# Nanobody mutations against an Asp23/Gls24 family protein

The target is an Asp23/Gls24 family envelope stress response protein from Erysipelotrichaceae, possibly a single domain of it. Its site combines helical surface with a short strand and nearby loops.

Target sequence: MAQDYVVLNEKNENGLIAINKTVFKSIAEISIDDIENAIRVPQARFTKPLTVKVDDNQLHITADIKVKYGANVAATCELVQNKIYENIVFMTGFKPADVTVNVIDFEI

Starting nanobody: QVQLQESGGGLVQAGGSLRLSCAASGSISSGALDGWYRQAPGKQREFVAISLGDRTLYAGSVKGRFTISRDNAKNTVYLQMNSLEPEDTAVYYCNVQDGDDDYWGQGTQVTVSA

Predicted complex (target, then binder):
């Protein structure tokens, strides 16, 4: 079931703790910007380079990036993937089910 | 509808300090994500700091020099900027994400002279 948020706890006397998927989008964007050879693709009307989906309380992140020409592509993608995962866990305590990084172009 | 208004920008000499304030005009949930971003002329807007609850993240270029905080009684988010460098010159924007709502201020200019 698709959701606009993840739930961090079982419902109790005090209710639920939930984190909107826009928070994860922001953390992912920040994480990409921290990787020197990765270039974040700007979101536009018909271009959505960062997708955050929550289905059955499972968090799925897909990031389309550009890589600087001449950089090690596999290493750059791994750094981006790890940074997104680590920052989300650090900021929210919630572990993504997966983080997918796609290289869509190179920056000269 | 929440409105954000930044203040505290200005001209400062390198090595100096400034404190930016971001006053919110309405109620913000305890789970909101607070943020500061900046944009220098001709560059993309870049991340400076975010805060979610008691967790904070900083851009590497400002870590150890800048501190984000919130005063709930005043409904205000702060950015304390110490040891300012000319490279910190930019328009600084406050951001608050409260559920599906994404609020931005109009920006405040910070200029750091050599």
């Amino acid at each position: 079931m698709a959701q606009d948020y993840v739930v961090l706890n079982e419902k109790n006397e005090n209710g639920l703790i939930a984190i909107n998927k826009t928070v994860f989008k922001s953390i992912a964007e920040i994480s990409i910007d921290d990787i020197e050879n990765a270039i974040r693709v700007p979101q536009a009307r018909f271009t959505k380079p960062l997708t955050v989906k929550v289905d059955d309380n499972q968090l799925h992140i897909t990031a389309d990036i550009k890589v600087k020409y001449g950089a090690n592509v596999a290493a750059t993608c791994e750094l981006v993937q790890n940074k997104i995962y680590e920052n989300i866990v650090f900021m929210t305590g919630f572990k993504p089910a997966d983080v997918t990084v796609n290289v869509i172009d190179f920056e000269i | 509808q929440v409105q954000l208004q930044e203040s505290g920008g200005g001209l400062v000499q390198a090595g100096g300090s400034l404190r930016l304030s971001c006053a919110a005009s309405g109620s913000i949930s305890s789970g909101a994500l607070d943020g500061w971003y900046r944009q220098a002329p001709g560059k993309q807007r870049e991340f400076v700091a975010i805060s979610l609850g008691d967790r904070t993240l900083y851009a590497g270029s400002v870590k150890g020099r800048f501190t984000i905080s919130r005063d709930n009684a005043k409904n205000t988010v702060y950015l304390q900027m110490n040891s300012l460098e000319p490279e910190d010159t930019a328009v600084y924007y406050c951001n608050v994400q409260d559920g599906d709502d994404d609020y931005w201020g109009q920006g405040t200019q910070v200029t750091v002279s050599a």

All structures and binding effects here are computed, not measured at the bench. Numbering is sequential along each chain, with no antibody scheme. Target residues are always marked as such; the rest belong to the nanobody. Each variant is built on, and compared with, the best design so far, the incumbent.

Initially, L33 in CDR1 rests against target V23, and framework F47 against target I30. In CDR2, I50, L52, R55 and L57 surround target M91. In CDR3, Q97, the G99 backbone and D100 hydrogen-bond to target S26, T22 and N20, respectively.

## CDR3 and the helix at target T22

Variant 1 combines S30I and Q97V, and predicted binding is stronger. Position 97 trades its hydrogen bond to target S26 for packing against target T22, while L57 loses contact with target M91. Position 30 makes no lasting contact either way, so a useful nonpolar fit at 97 is plausible but unproven. This becomes the incumbent.

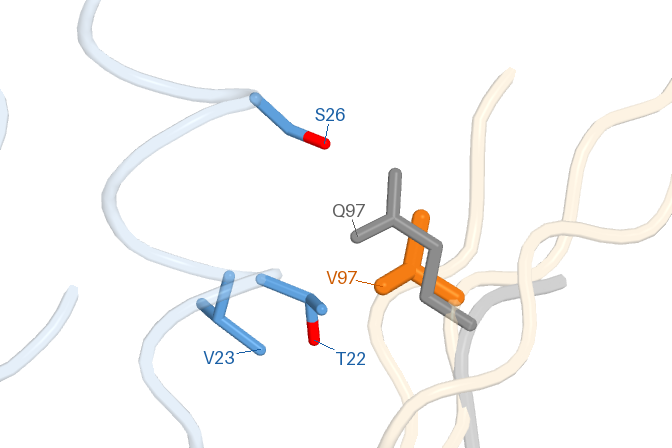
Q97V beside target T22, V23 and S26, with the old side chain gray, the new one orange and target residues blue. These views use one predicted model apiece and draw its polar contacts as dashes; the text counts only contacts that most of the models share.

## Around target M91 and V23

With L52I and R55Y, variant 2 is predicted to bind far more weakly. L52 lay against target M91 and T92, and R55 against target M91; now the model cannot place the nanobody reliably. Branching nearer the backbone at 52, or a rigid ring at 55, may fit poorly.

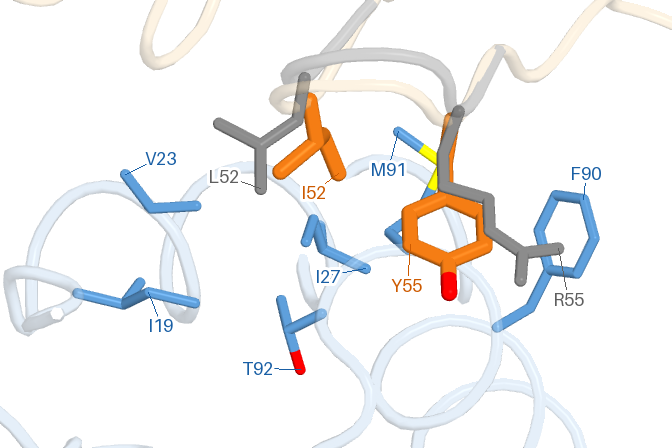
L52I and R55Y laid onto the earlier pose, near target F90, M91 and T92.

Variant 3 carries S51R, R55S, L57Y and G99R, and the calculation strongly disfavors it. The old residues touched target M91, N87 and T22, but no dependable pose remains to show which loss matters.

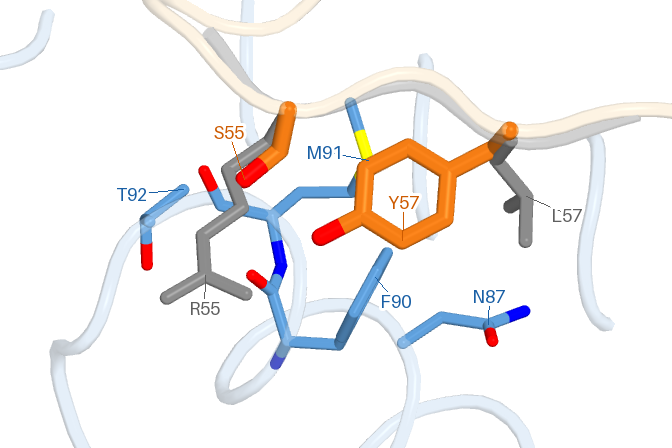
L57Y and R55S laid onto the earlier pose, near target N87, F90 and M91.

Predicted affinity falls sharply for variant 4, with L33I, L57I and G99A. The leucines met target V23 and N87, and the glycine backbone bonded to target T22. The new placement is uncertain. Even these conservative swaps alter side-chain shape and restrict backbone freedom, which may matter here.

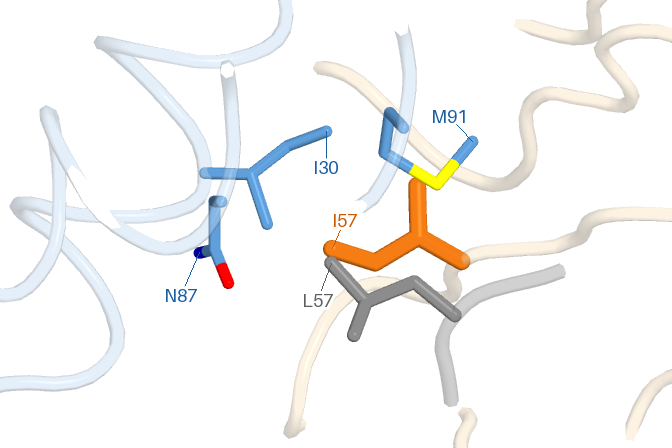
L57I beside target I30, N87 and M91.

Variant 5 introduces L33Q, I50L, L57E and G99S, and predicted binding is much weaker. It changes the same three positions plus I50, which sat against target I30 and M91. Polar groups may suit this greasy surface poorly, but without a trustworthy pose that is conjecture.

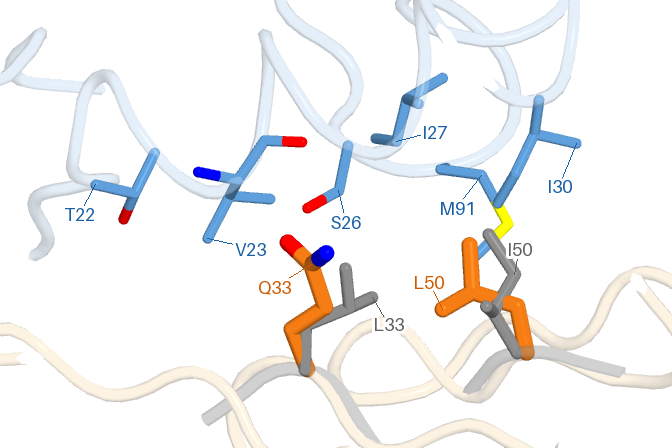
L33Q and I50L laid onto the earlier pose, near target V23, I30 and M91.

L33I, S51F, L52F and V97N make variant 6, which is heavily disfavored by the calculation. Residues that met target V23, M91, T92 and T22 all change, and no convincing arrangement emerges. The added rings could crowd the area around target M91.

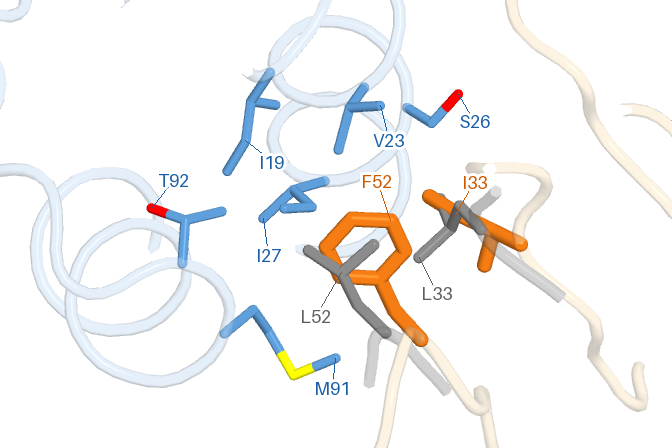
L52F and L33I near target V23, M91 and T92.

For variant 7, with L57N, V97Q and D101E, predicted affinity drops steeply. N57 replaces packing with a hydrogen bond to target N87, and Q97 gives up target T22 to bond with target S26 again. Position 101 stays off the interface. Hydrogen bonds must repay the cost of shedding water, and these may not make up for the lost packing.

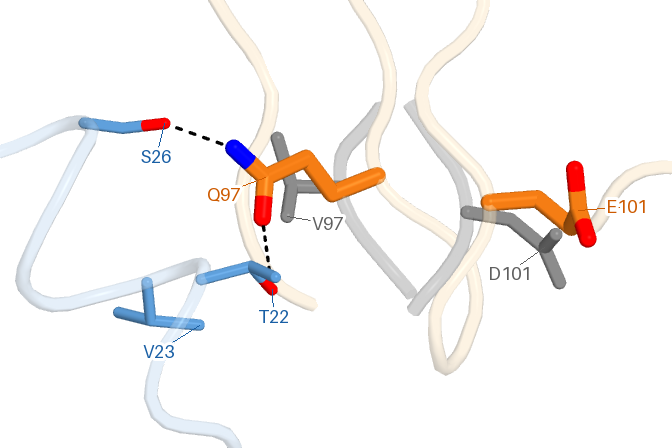
V97Q and D101E, with target T22, V23 and S26.

## The rim and the strand at target I19

Variant 8, with D34V, S51I and T56S, is predicted to bind more tightly. Position 34 has no lasting target contact before or after, 51 still grazes target M91, and 56 still grazes target F90 and M91. The contacts do not explain the gain. All three mutations enter the incumbent.

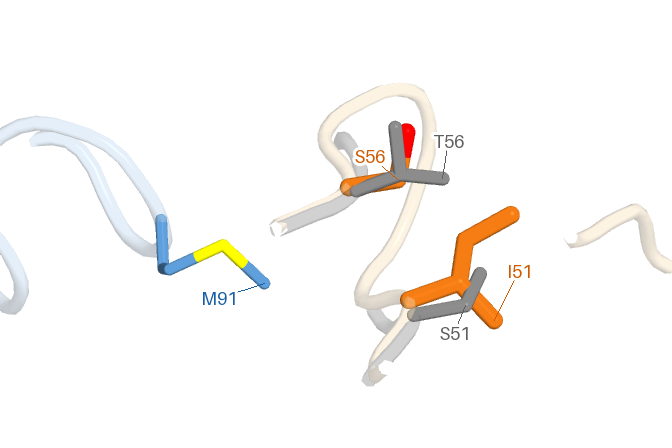
T56S and S51I beside target M91.

Variant 9 brings G31T, I51S, G53L and V97L, and predicted affinity rises. Where glycine only skimmed the surface, T31 settles against target I19, and L53 newly brushes target L8 and I17. L97 keeps target T22, though not valine's packing with target V23. L57 gains target F90 and M91, while L52 loses target T92 and R55 loses target F90. Wider nonpolar coverage may be the benefit, though no mutation is isolated. This is the new incumbent, with serine restored at 51.

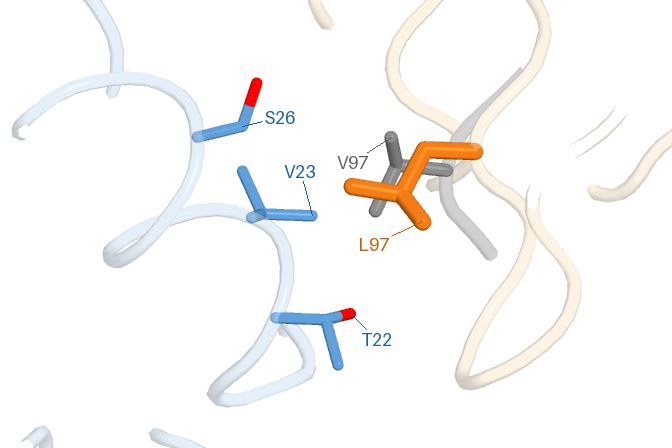
V97L beside target T22, V23 and S26.

## CDR2 and target N87, F90 and M91

Predicted binding is far weaker for variant 10, which has I50M, L52H, R55Y and S56R. The nanobody shifts. Position 50 leaves target I30 and M91 and merely skims target I27, while 52 moves from target I19 and M91 to target T22. Y55 and R56 find no stable partner, and T31 loses target I19. The CDR2 cluster around target M91 seems to anchor the pose.

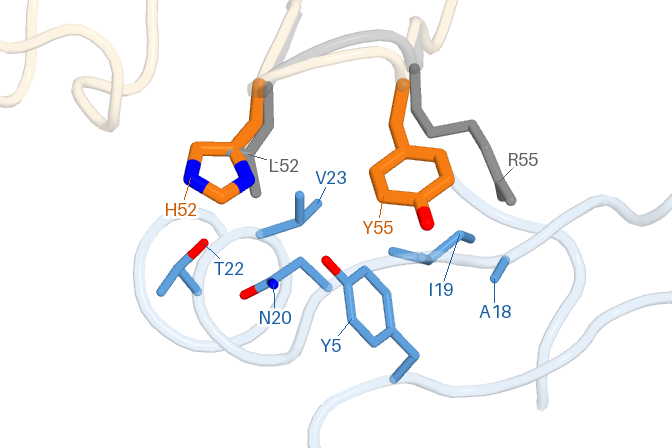
R55Y and L52H, with the old binder laid onto the new pose, near target I19, N20 and T22.

Variant 11 pairs L57Q with D100N, and predicted affinity is essentially unchanged. Q57 stays against target N87 and adds a hydrogen bond to it, but gives up target F90 and M91, perhaps an even trade. Position 100 touches target N20 and T22 only lightly in both forms. The incumbent stays.

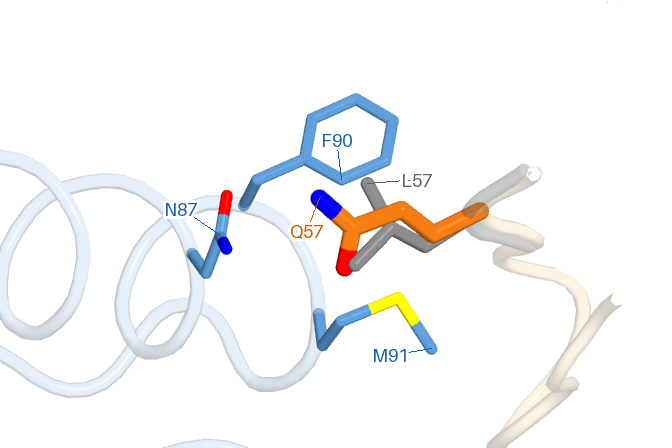
L57Q beside target N87, F90 and M91.

## The three loops across strand and helices

The calculation disfavors variant 12, with L33F and L53Y. F33 keeps target V23 and adds target S26, while position 53 moves from target L8 and I17 to a faint contact with target A18. L52 gains target V23 and T92, but both it and T31 lose target I19, and D100 approaches the like-charged target D4. The rings may push the nanobody away from the strand.

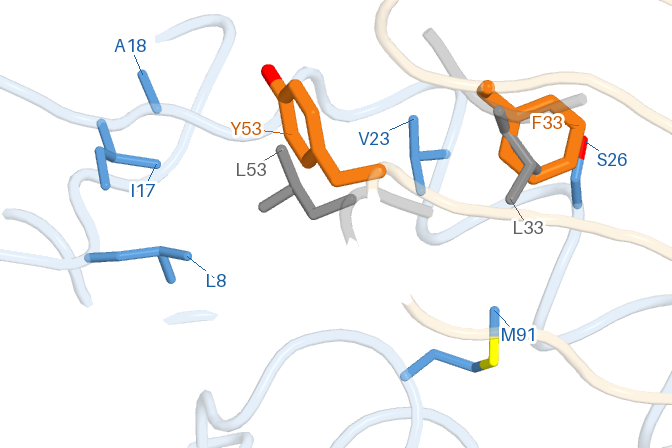
L33F and L53Y near target I17, A18, V23 and S26.

Variant 13 (I30S, T31I and L97K) is predicted to bind more weakly. Position 30 remains out of contact, I31 only brushes target I19 and its neighbors, and K97 leaves target T22 for target S26. R55 regains target F90 and D100 bonds to target N20, apparently too little to offset the looser fit at 31 and 97.

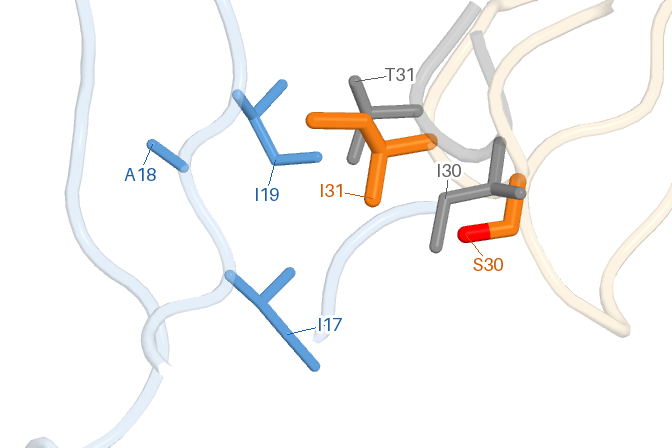
T31I and I30S, with target I17, A18 and I19.

With R55L, S56N and L97P in variant 14, predicted affinity falls a long way. L55 keeps target M91 and adds target F90, and 56 remains marginal. P97 loses target T22 and just grazes target S26, the G99 backbone bond disappears, and L52 loses target I19. Proline's constrained backbone may distort CDR3.

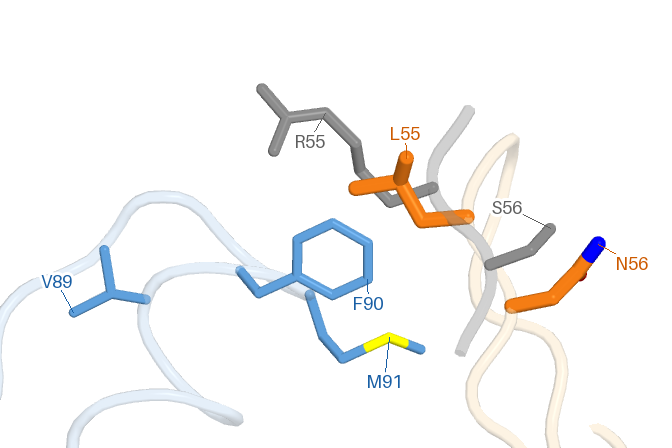
R55L and S56N beside target V89, F90 and M91.

Variant 15 makes T31S, S51R, L52Q and D100E, and predicted binding is weaker. S31, lacking threonine's methyl, loses target I19, and Q52 only skims target I19 and M91, where leucine fitted closely. R51 stays peripheral, while the longer E100 brings its negative charge near target D4. Lost packing and repulsion could both contribute.

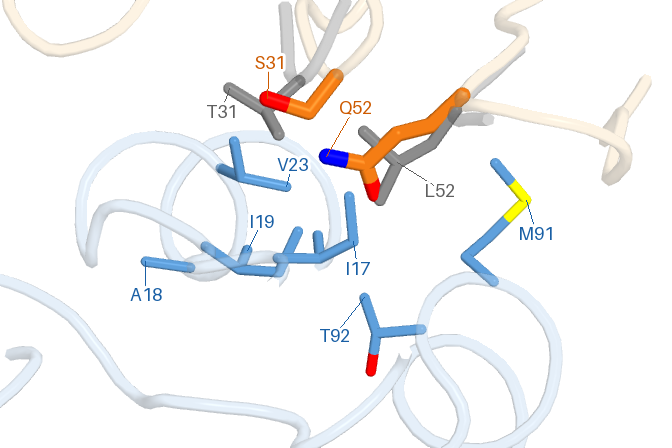
L52Q and T31S near target A18, I19 and M91.

L33M, S51I and L53Y give variant 16, which is disfavored by the calculation. M33 holds target V23 and adds target I27, position 51 still grazes target M91, and Y53 trades light contact with target L8 and I17 for packing on target I19. L57 loses target F90, but the contacts offer no clear explanation.

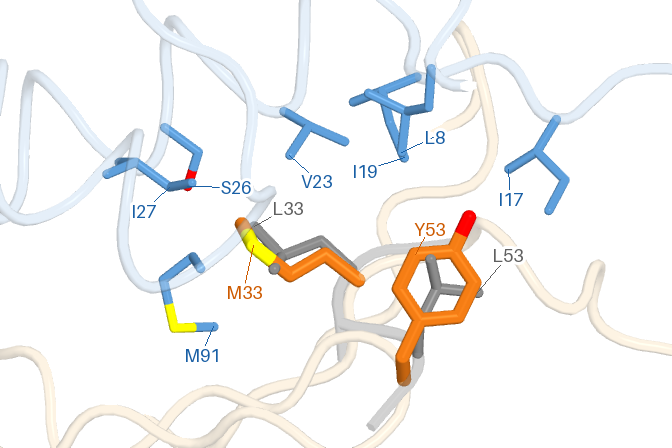
L33M and L53Y near target I17, I19, V23 and I27.

## What the target asks of a binder

Variant 9 is the overall best, differing from the start by S30I, G31T, D34V, G53L, T56S and Q97L. Its predicted binding is far stronger than the starting design's, and its interface is modelled with confidence.

Final nanobody: QVQLQESGGGLVQAGGSLRLSCAASGSISITALVGWYRQAPGKQREFVAISLLDRSLYAGSVKGRFTISRDNAKNTVYLQMNSLEPEDTAVYYCNVLDGDDDYWGQGTQVTVSA

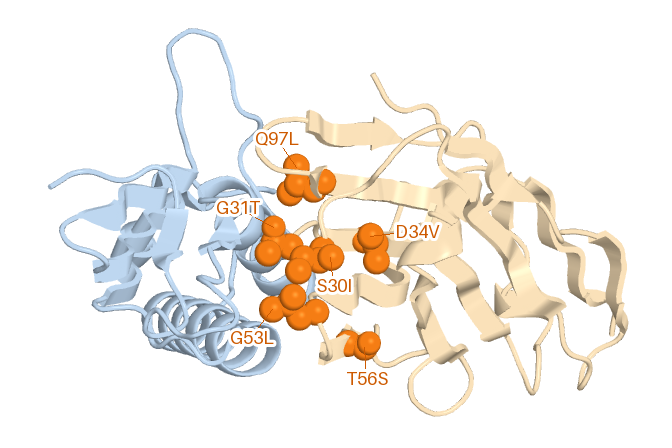
The final complex, with the target pale blue, the nanobody pale orange and side chains that differ from the start as orange spheres.

The predictions favor a closely fitted, largely nonpolar interface, although mutations always came in groups, so single-position preferences are inferences. I50, L52, R55 and L57 enclose target M91, with F47 and I50 covering target I30. T31 and L52 hold target I19, and L33 covers target V23. Target T22 is best served by valine or leucine at 97 and a backbone hydrogen bond from G99. Position 57 suits leucine and appears to tolerate glutamine.

The calculations argue against rings at 33, 52, 53 and 55, polar residues at 52, and polar residues or proline at 97. They also suggest keeping G99 and holding acidic side chains away from target D4. An extra hydrogen bond or contact offers little predicted benefit if packing against target I19, T22 or M91 is lost.